Reshaping a nanobody against a disulfide isomerase

The target is a disulfide isomerase/thiol-disulfide oxidase from Gammaproteobacteria, or possibly one domain of it. The site is a stretch of beta strand with neighbouring helices and loops.

Target sequence: MWQKMEKASWILDGKKDAPVVLYVFADPFCPYCKQFWQQARPWVESGKVQLRTLLVGVIKPESPATAAAILAAKDPAKTWHDYEASAGKMKLEVPAFIPRRR

The binder is a nanobody, numbered sequentially along its chain.

Starting sequence: QVQLVESGGGLVQAGGSLRLSCAASGFSISVWRMEWYRQAPGKEREGIALISPDGHGTRYADSVKGRFTISRDNAKNTVYLQMNSLKPEDTAVYYCNVLRSASPFLIIRYWGQGTQVTVSA

Predicted starting complex, target first:
Amino acid sequence: MWQKMEKASWILDGKKDAPVVLYVFADPFCPYCKQFWQQARPWVESGKVQLRTLLVGVIKPESPATAAAILAAKDPAKTWHDYEASAGKMKLEVPAFIPRRR
Amino acid sequence: QVQLVESGGGLVQAGGSLRLSCAASGFSISVWRMEWYRQAPGKEREGIALISPDGHGTRYADSVKGRFTISRDNAKNTVYLQMNSLKPEDTAVYYCNVLRSASPFLIIRYWGQGTQVTVSA
Repeated sequence: MWQKMEKASWILDGKKDAPVVLYVFADPFCPYCKQFWQQARPWVESGKVQLRTLLVGVIKPESPATAAAILAAKDPAKTWHDYEASAGKMKLEVPAFIPRRR
Repeated sequence: QVQLVESGGGLVQAGGSLRLSCAASGFSISVWRMEWYRQAPGKEREGIALISPDGHGTRYADSVKGRFTISRDNAKNTVYLQMNSLKPEDTAVYYCNVLRSASPFLIIRYWGQGTQVTVSA
């Protein structure tokens, strides 16, 4: 259904009118997701590809809290970008509770 | 290389008809749901019709129900939109697209470049 896909909480990365849109289900601790994110940079920056990242919390016990911290940030898209650009080394302020798993 | 190319748009008077085509290359449409969207000036893209791989499952937005018919010819790798009883509010760029699962964690939506439909009063 069109509405379900369009109403999902994703992190936007790229131009709105990119001809190719990738919906990526990513865990903050997934090494393949980080490699994919890095490999996508030329395509995203050229405007040919837009990423829509759906954060999931399945790889580590810390995954749900880390995903929630990114989504709760002032600018989730910038926070995710910086986290992936740091290969996950950036420190995140984890909320006292996890308001949402997505 | 996956590509979708829309054609058949143009200027038509209210009450008229147009048939749009979406020619696909670089993949077979036969196993994928195909969709039509449109974008009117100053508005976001809205989904207007979709069709299942076998052609038997169709759905339409309320704004076009009974006037538009989506169809597919898998042998020609092409999807169609028959638009009847056109209204000025149908004026938009019409896009076809396909949503493909590439892996359990990656879904890719490919858009065509669009074809302009203008309906004059």

All structures here are computer models, and every effect on binding is predicted from them rather than measured.

At the start, the binder's CDR3 lies along the target like an extra strand. Its Phe105, Ile107 and Arg109, followed by framework Trp111, make backbone hydrogen bonds with the target's Phe25, Tyr23, Val21 and Pro19, respectively. Elsewhere, the binder's Tyr37 and Leu50 rest against the target's Trp2. Each mutant is built from, and compared with, the best design so far, called the reference. All swaps are in the binder.

How does the F105E and Y110S mutant fare against the reference? It is predicted to fare far worse. In CDR3, Phe105 bonded to the backbone of the target's Phe25, and Tyr110 covered the target's Val20. The mutant cannot be placed reliably, so its contacts are unknown, but trading two rings for polar groups may remove useful hydrophobic surface.

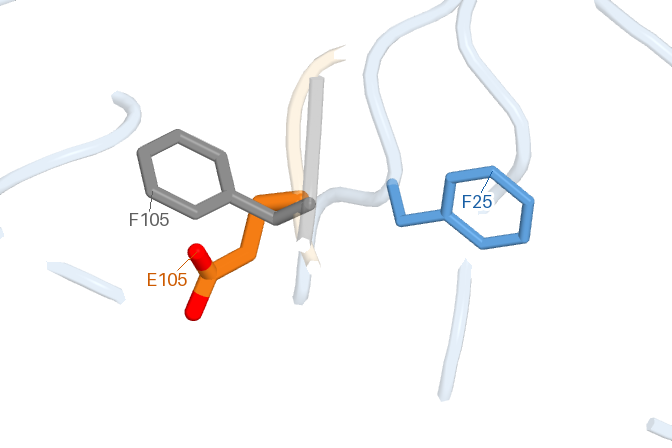
F105E beside the target's Phe25, with the old side chain gray, the new one orange and target residues blue. Here and below, any dashes link polar atoms that lie close in one sampled model; some don't hold up in repeat predictions, and the text doesn't count them.

Would L99T with L106F make binding worse or better? Worse, by prediction. CDR3's Leu99 leaned on the target's Tyr23, and Leu106 on the target's Leu22 and Phe36. No dependable binding arrangement emerges. Threonine may be too short, or phenylalanine too bulky.

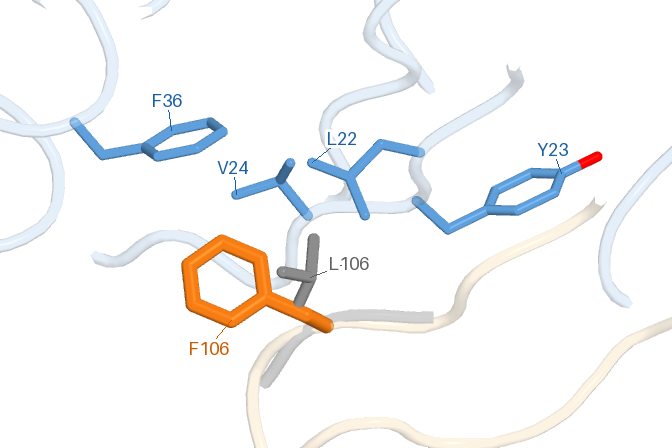
L106F with the target's Leu22, Tyr23, Val24 and Phe36.

How would L99Q and F105Y change the interaction? They are expected to weaken it. Glutamine puts a polar amide where leucine met the target's Tyr23, while tyrosine adds a hydroxyl to the ring at 105. Either could be costly to bury, though the binder's position is too uncertain to tell.

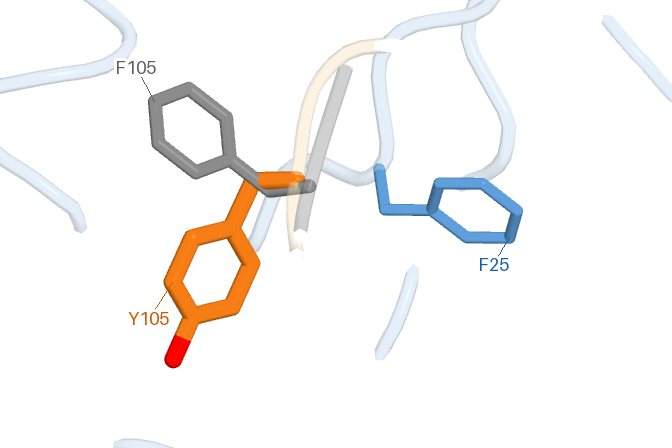
F105Y beside the target's Phe25.

How does the I48M and R109Y mutant compare? It is modelled as worse. Framework Ile48 only grazed the target's Trp2, while CDR3's Arg109 bonded to the backbone of the target's Val21. Tyrosine could make that bond too, yet no settled pose appears, so the contacts leave the loss unexplained.

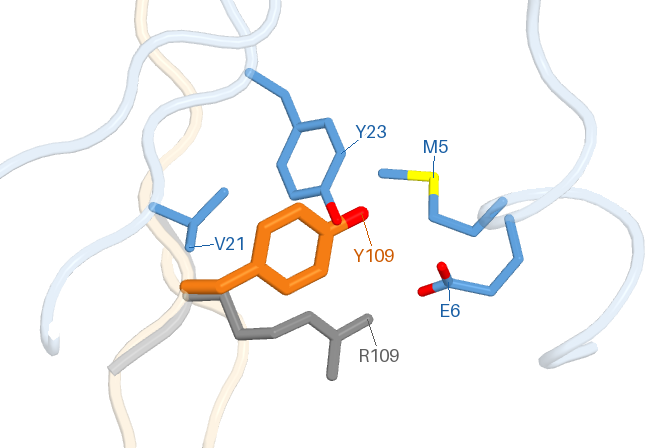
R109Y laid onto the reference pose, with the target's Met5, Glu6, Val21 and Tyr23.

Would G47F with L99F help or hurt? The prediction is that they hurt. Framework Gly47 lay just within reach of the target's Trp2, and Leu99 touched its Tyr23. Both new rings face aromatic partners in principle, but the mutant finds no reliable placement. A ring replacing glycine may crowd its surroundings, masking whatever Phe99 does.

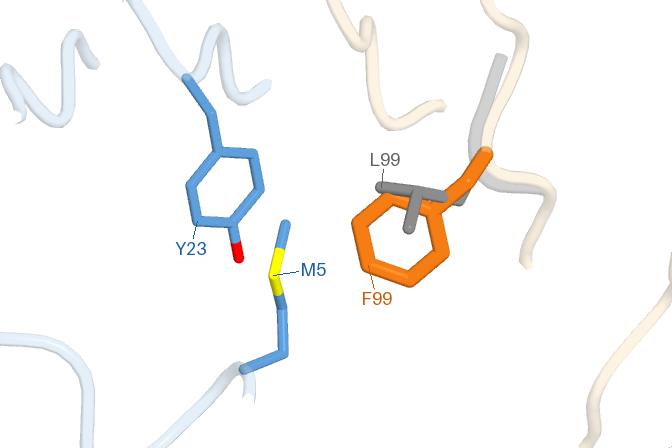
L99F laid onto the reference pose, with the target's Met5 and Tyr23.

What would L106Y and Y110L do to the interaction? They are predicted to weaken it greatly. Leucine and tyrosine trade places over the target's Leu22, Phe36 and Val20, and the pose becomes uncertain. Composition is unchanged, which suggests that each side chain's shape matters at its own spot.

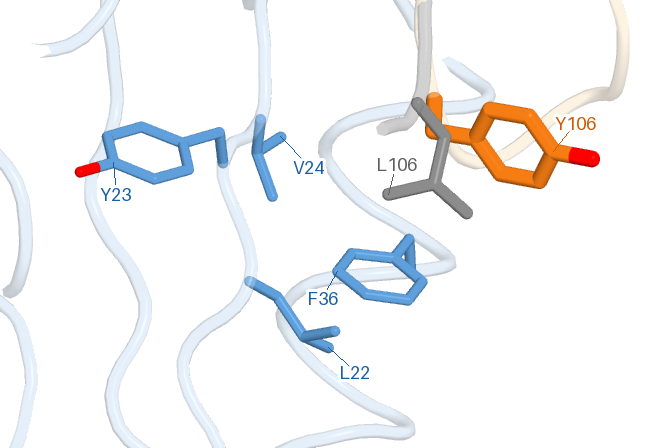
L106Y with the target's Leu22, Tyr23, Val24 and Phe36.

How does the L106W and R109V mutant fare? Far worse, according to the model, with no trustworthy pose. Tryptophan may overfill the space leucine occupied by the target's Leu22 and Phe36, while valine removes the long, charged side chain at 109. Either could be responsible.

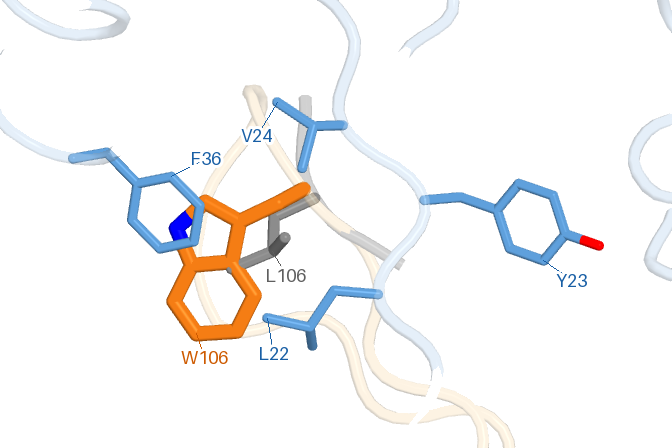
L106W with the target's Leu22, Tyr23, Val24 and Phe36.

Would I108T with R109L make a worse binder or a better one? A far worse one, by prediction. CDR3's Ile108 lay against the target's Leu22, next to Arg109's bond with the target's Val21. The new contacts cannot be resolved, but threonine offers less hydrophobic cover and leucine lacks arginine's charge.

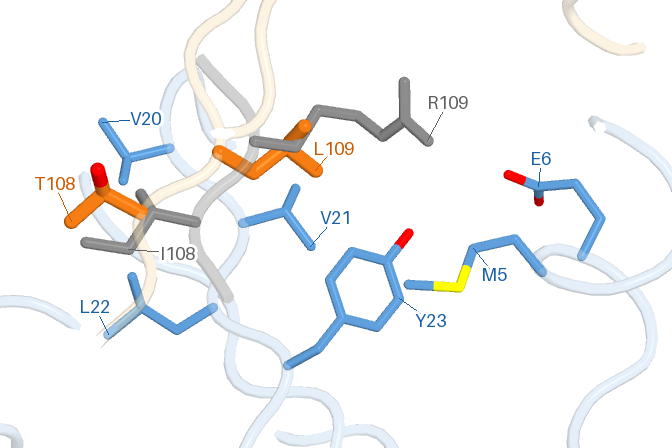
R109L and I108T laid onto the reference pose, with the target's Met5, Glu6 and Val20 through Tyr23.

How would L99S, I107K and I108D alter binding? They are expected to weaken it sharply. The old side chains formed a hydrophobic face against the target's Leu22, Tyr23 and Phe25. Making it polar and charged plausibly favors water over the target, and no convincing complex forms.

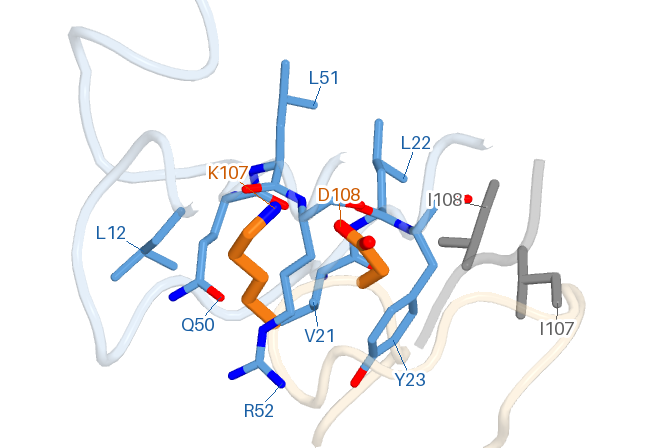
I107K and I108D laid onto the reference pose, with target residues including Val21, Leu22, Tyr23 and Arg52.

How does the I48V, L50N and L99W mutant compare? It is predicted to fare better, and becomes the reference. Framework Val48 and CDR2's Asn50 give up the contacts their predecessors made with the target's Trp2. Trp99, however, keeps the target's Tyr23 and also reaches its Trp2 and Glu6. The broad indole ring seems to span more than leucine could, making it the likeliest contributor, though it is not tested alone.

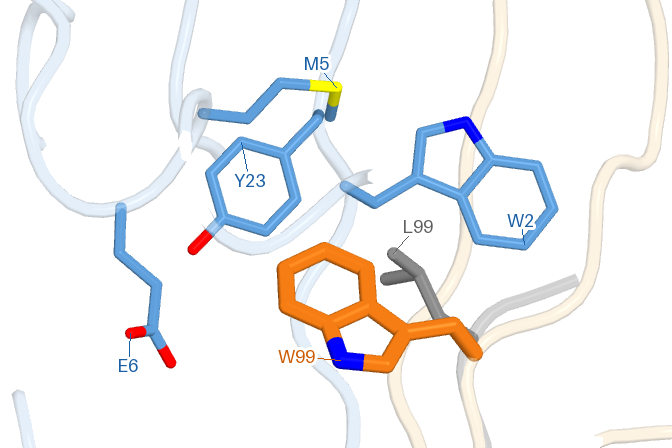
L99W with the target's Trp2, Met5, Glu6 and Tyr23.

Would F105K with L106Y be worse or better? Far worse, the model predicts. Lysine puts a charge beside the backbone bond to the target's Phe25, and tyrosine replaces the leucine against its Leu22 and Phe36. The pose is unresolved, as with every earlier aromatic at 106.

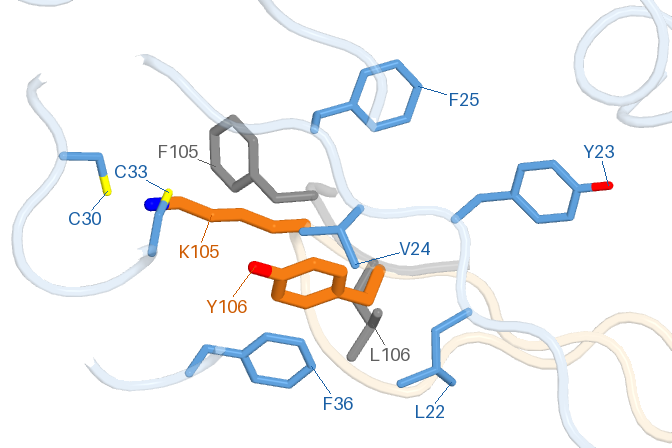
L106Y and F105K laid onto the reference pose, with target residues including Leu22, Val24, Phe25 and Phe36.

How would F105M, I107D and R109Y change the interaction? They are predicted to weaken it severely. In this reference, Ile107 touches the target's Met5 and Arg109 forms a salt bridge with its Glu6. Aspartate is a poor partner for methionine, tyrosine cannot make that bridge, and position 105 loses its ring. Without a credible pose, these possible costs cannot be separated.

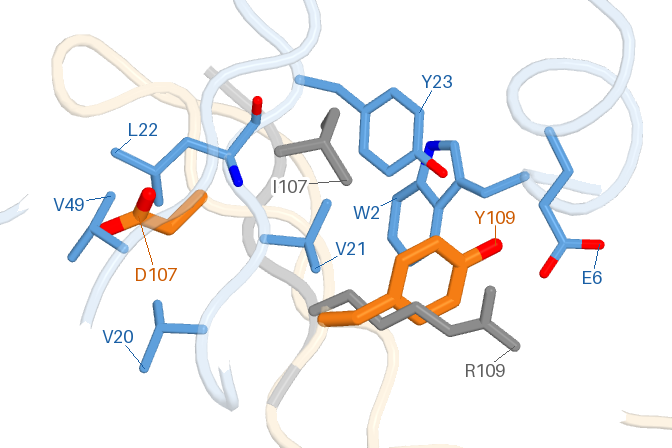
R109Y and I107D laid onto the reference pose, with target residues including Trp2, Glu6, Val21 and Tyr23.

How does the E46T and F105W mutant fare? Better, by prediction, so both swaps carry forward. Framework position 46 has no lasting contact with the target before or after. Trp105 keeps the backbone bond to the target's Phe25 and adds contact with its Val24, Tyr32 and Phe36. A larger ring on this hydrophobic patch probably explains the gain, although Thr46 may help indirectly.

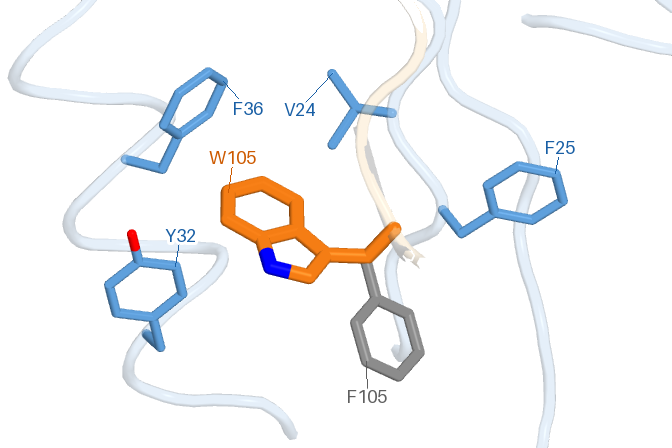
F105W with the target's Val24, Phe25, Tyr32 and Phe36.

Would A49I with S101P worsen binding or improve it? They are expected to improve it, and this mutant becomes the reference. Framework Ile49 brushes the target's Trp2, which alanine did not, while CDR3's Pro101 loses serine's contact with it. The binder's Trp99 and Ile107 also leave Trp2, but its Asn50 now meets that residue, its Tyr37 meets the target's Glu6, and its Arg59 meets the target's Met1. The benefit may come from this reseating of the target's N-terminus.

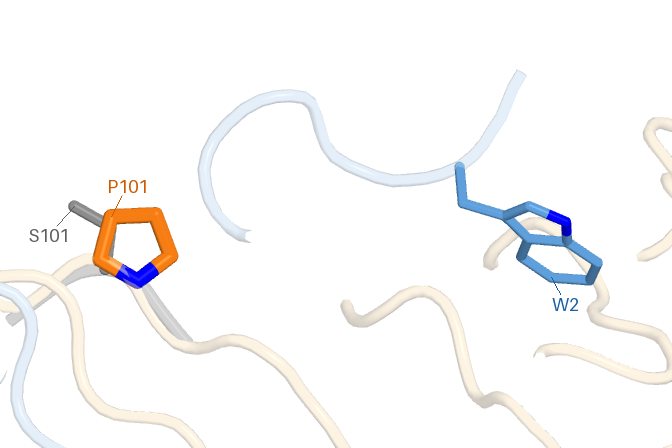
S101P near the target's Trp2.

What would I49A and N50L do to the interaction? They are predicted to weaken it. Both restore starting residues. Leu50 touches the target's Trp2 as asparagine did, but Ala49 loses its light contact, and the binder's Arg59 leaves the target's Met1. The Ile49 and Asn50 pair may help position the N-terminus.

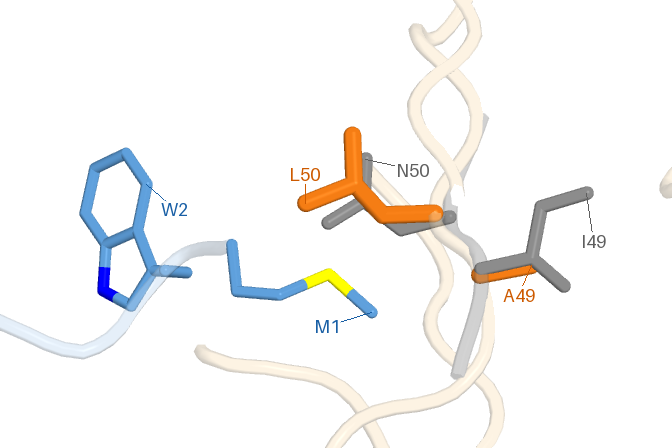
N50L and I49A with the target's Met1 and Trp2.

How does the W99E and I107L mutant compare? It is modelled as far worse. Trp99 spanned the target's Gln3, Met5, Glu6 and Tyr23, whereas glutamate only skims Met5 and Tyr23 and may be repelled by Glu6. Leu107 keeps its backbone bond and gains contact with Met5 and Tyr23, apparently too little to compensate. The binder's Arg59 also loses its contact with Met1, and its Arg109 no longer lies against Glu6 and Tyr23.

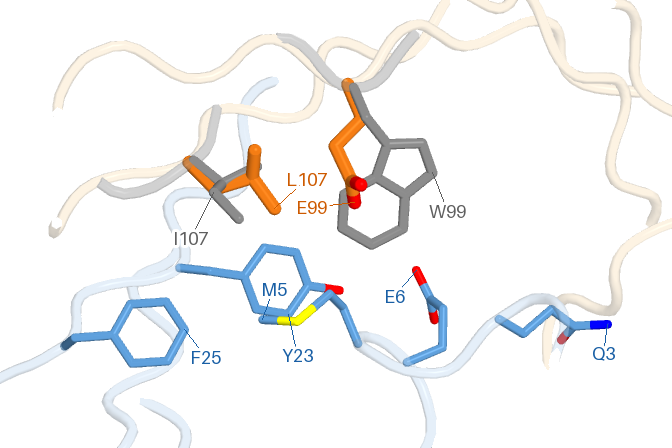
I107L and W99E with the target's Gln3, Met5, Glu6, Tyr23 and Phe25.

Would W99Q with P104D make binding worse or better? Far worse, by prediction. Gln99 only skims the target's Met5 and Tyr23, and CDR3's Asp104 loses proline's faint contact with the target's Phe25. The binder's Ile107 and Arg109 make new contacts with Tyr23, but Arg109 no longer lies against Glu6, and Arg59 leaves Met1. Since neutral glutamine fares poorly too, losing the ring at 99 probably matters more than charge.

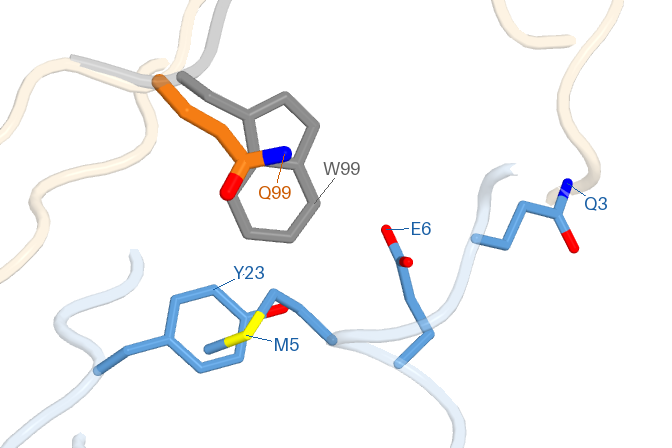
W99Q with the target's Gln3, Met5, Glu6 and Tyr23.

The best design overall carries E46T, I48V, A49I, L50N, L99W, S101P and F105W. It is predicted to bind far better than the start, with moderate confidence in the modelled interface.

Final sequence: QVQLVESGGGLVQAGGSLRLSCAASGFSISVWRMEWYRQAPGKERTGVINISPDGHGTRYADSVKGRFTISRDNAKNTVYLQMNSLKPEDTAVYYCNVWRPASPWLIIRYWGQGTQVTVSA

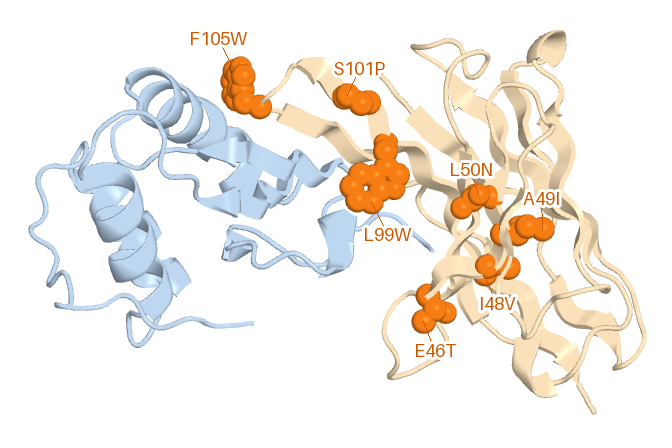
The final complex, with the target pale blue, the binder pale orange and the changed side chains as orange spheres.

For this target, the predictions favor a binder whose CDR3 pairs with the target's backbone from Pro19 to Phe25, with tryptophan at 99 against the target's Gln3, Met5, Glu6 and Tyr23, and another at 105 against its Val24 and Phe36. They favor aliphatic side chains at 106 through 108, tyrosine at 110 over the target's Val20, and arginine at 109 to pair with its Glu6, despite the like charge of its Arg52 nearby. The binder's Tyr37, Asn50 and Arg59 hold the target's Glu6, Trp2 and Met1, respectively, perhaps aided by Ile49 and Pro101. The predictions discourage rings at 106, small or polar residues at 99, new charges from 105 through 108, and replacing Arg109 or Tyr110. Because the swaps always come in combinations, each single-position preference remains an inference.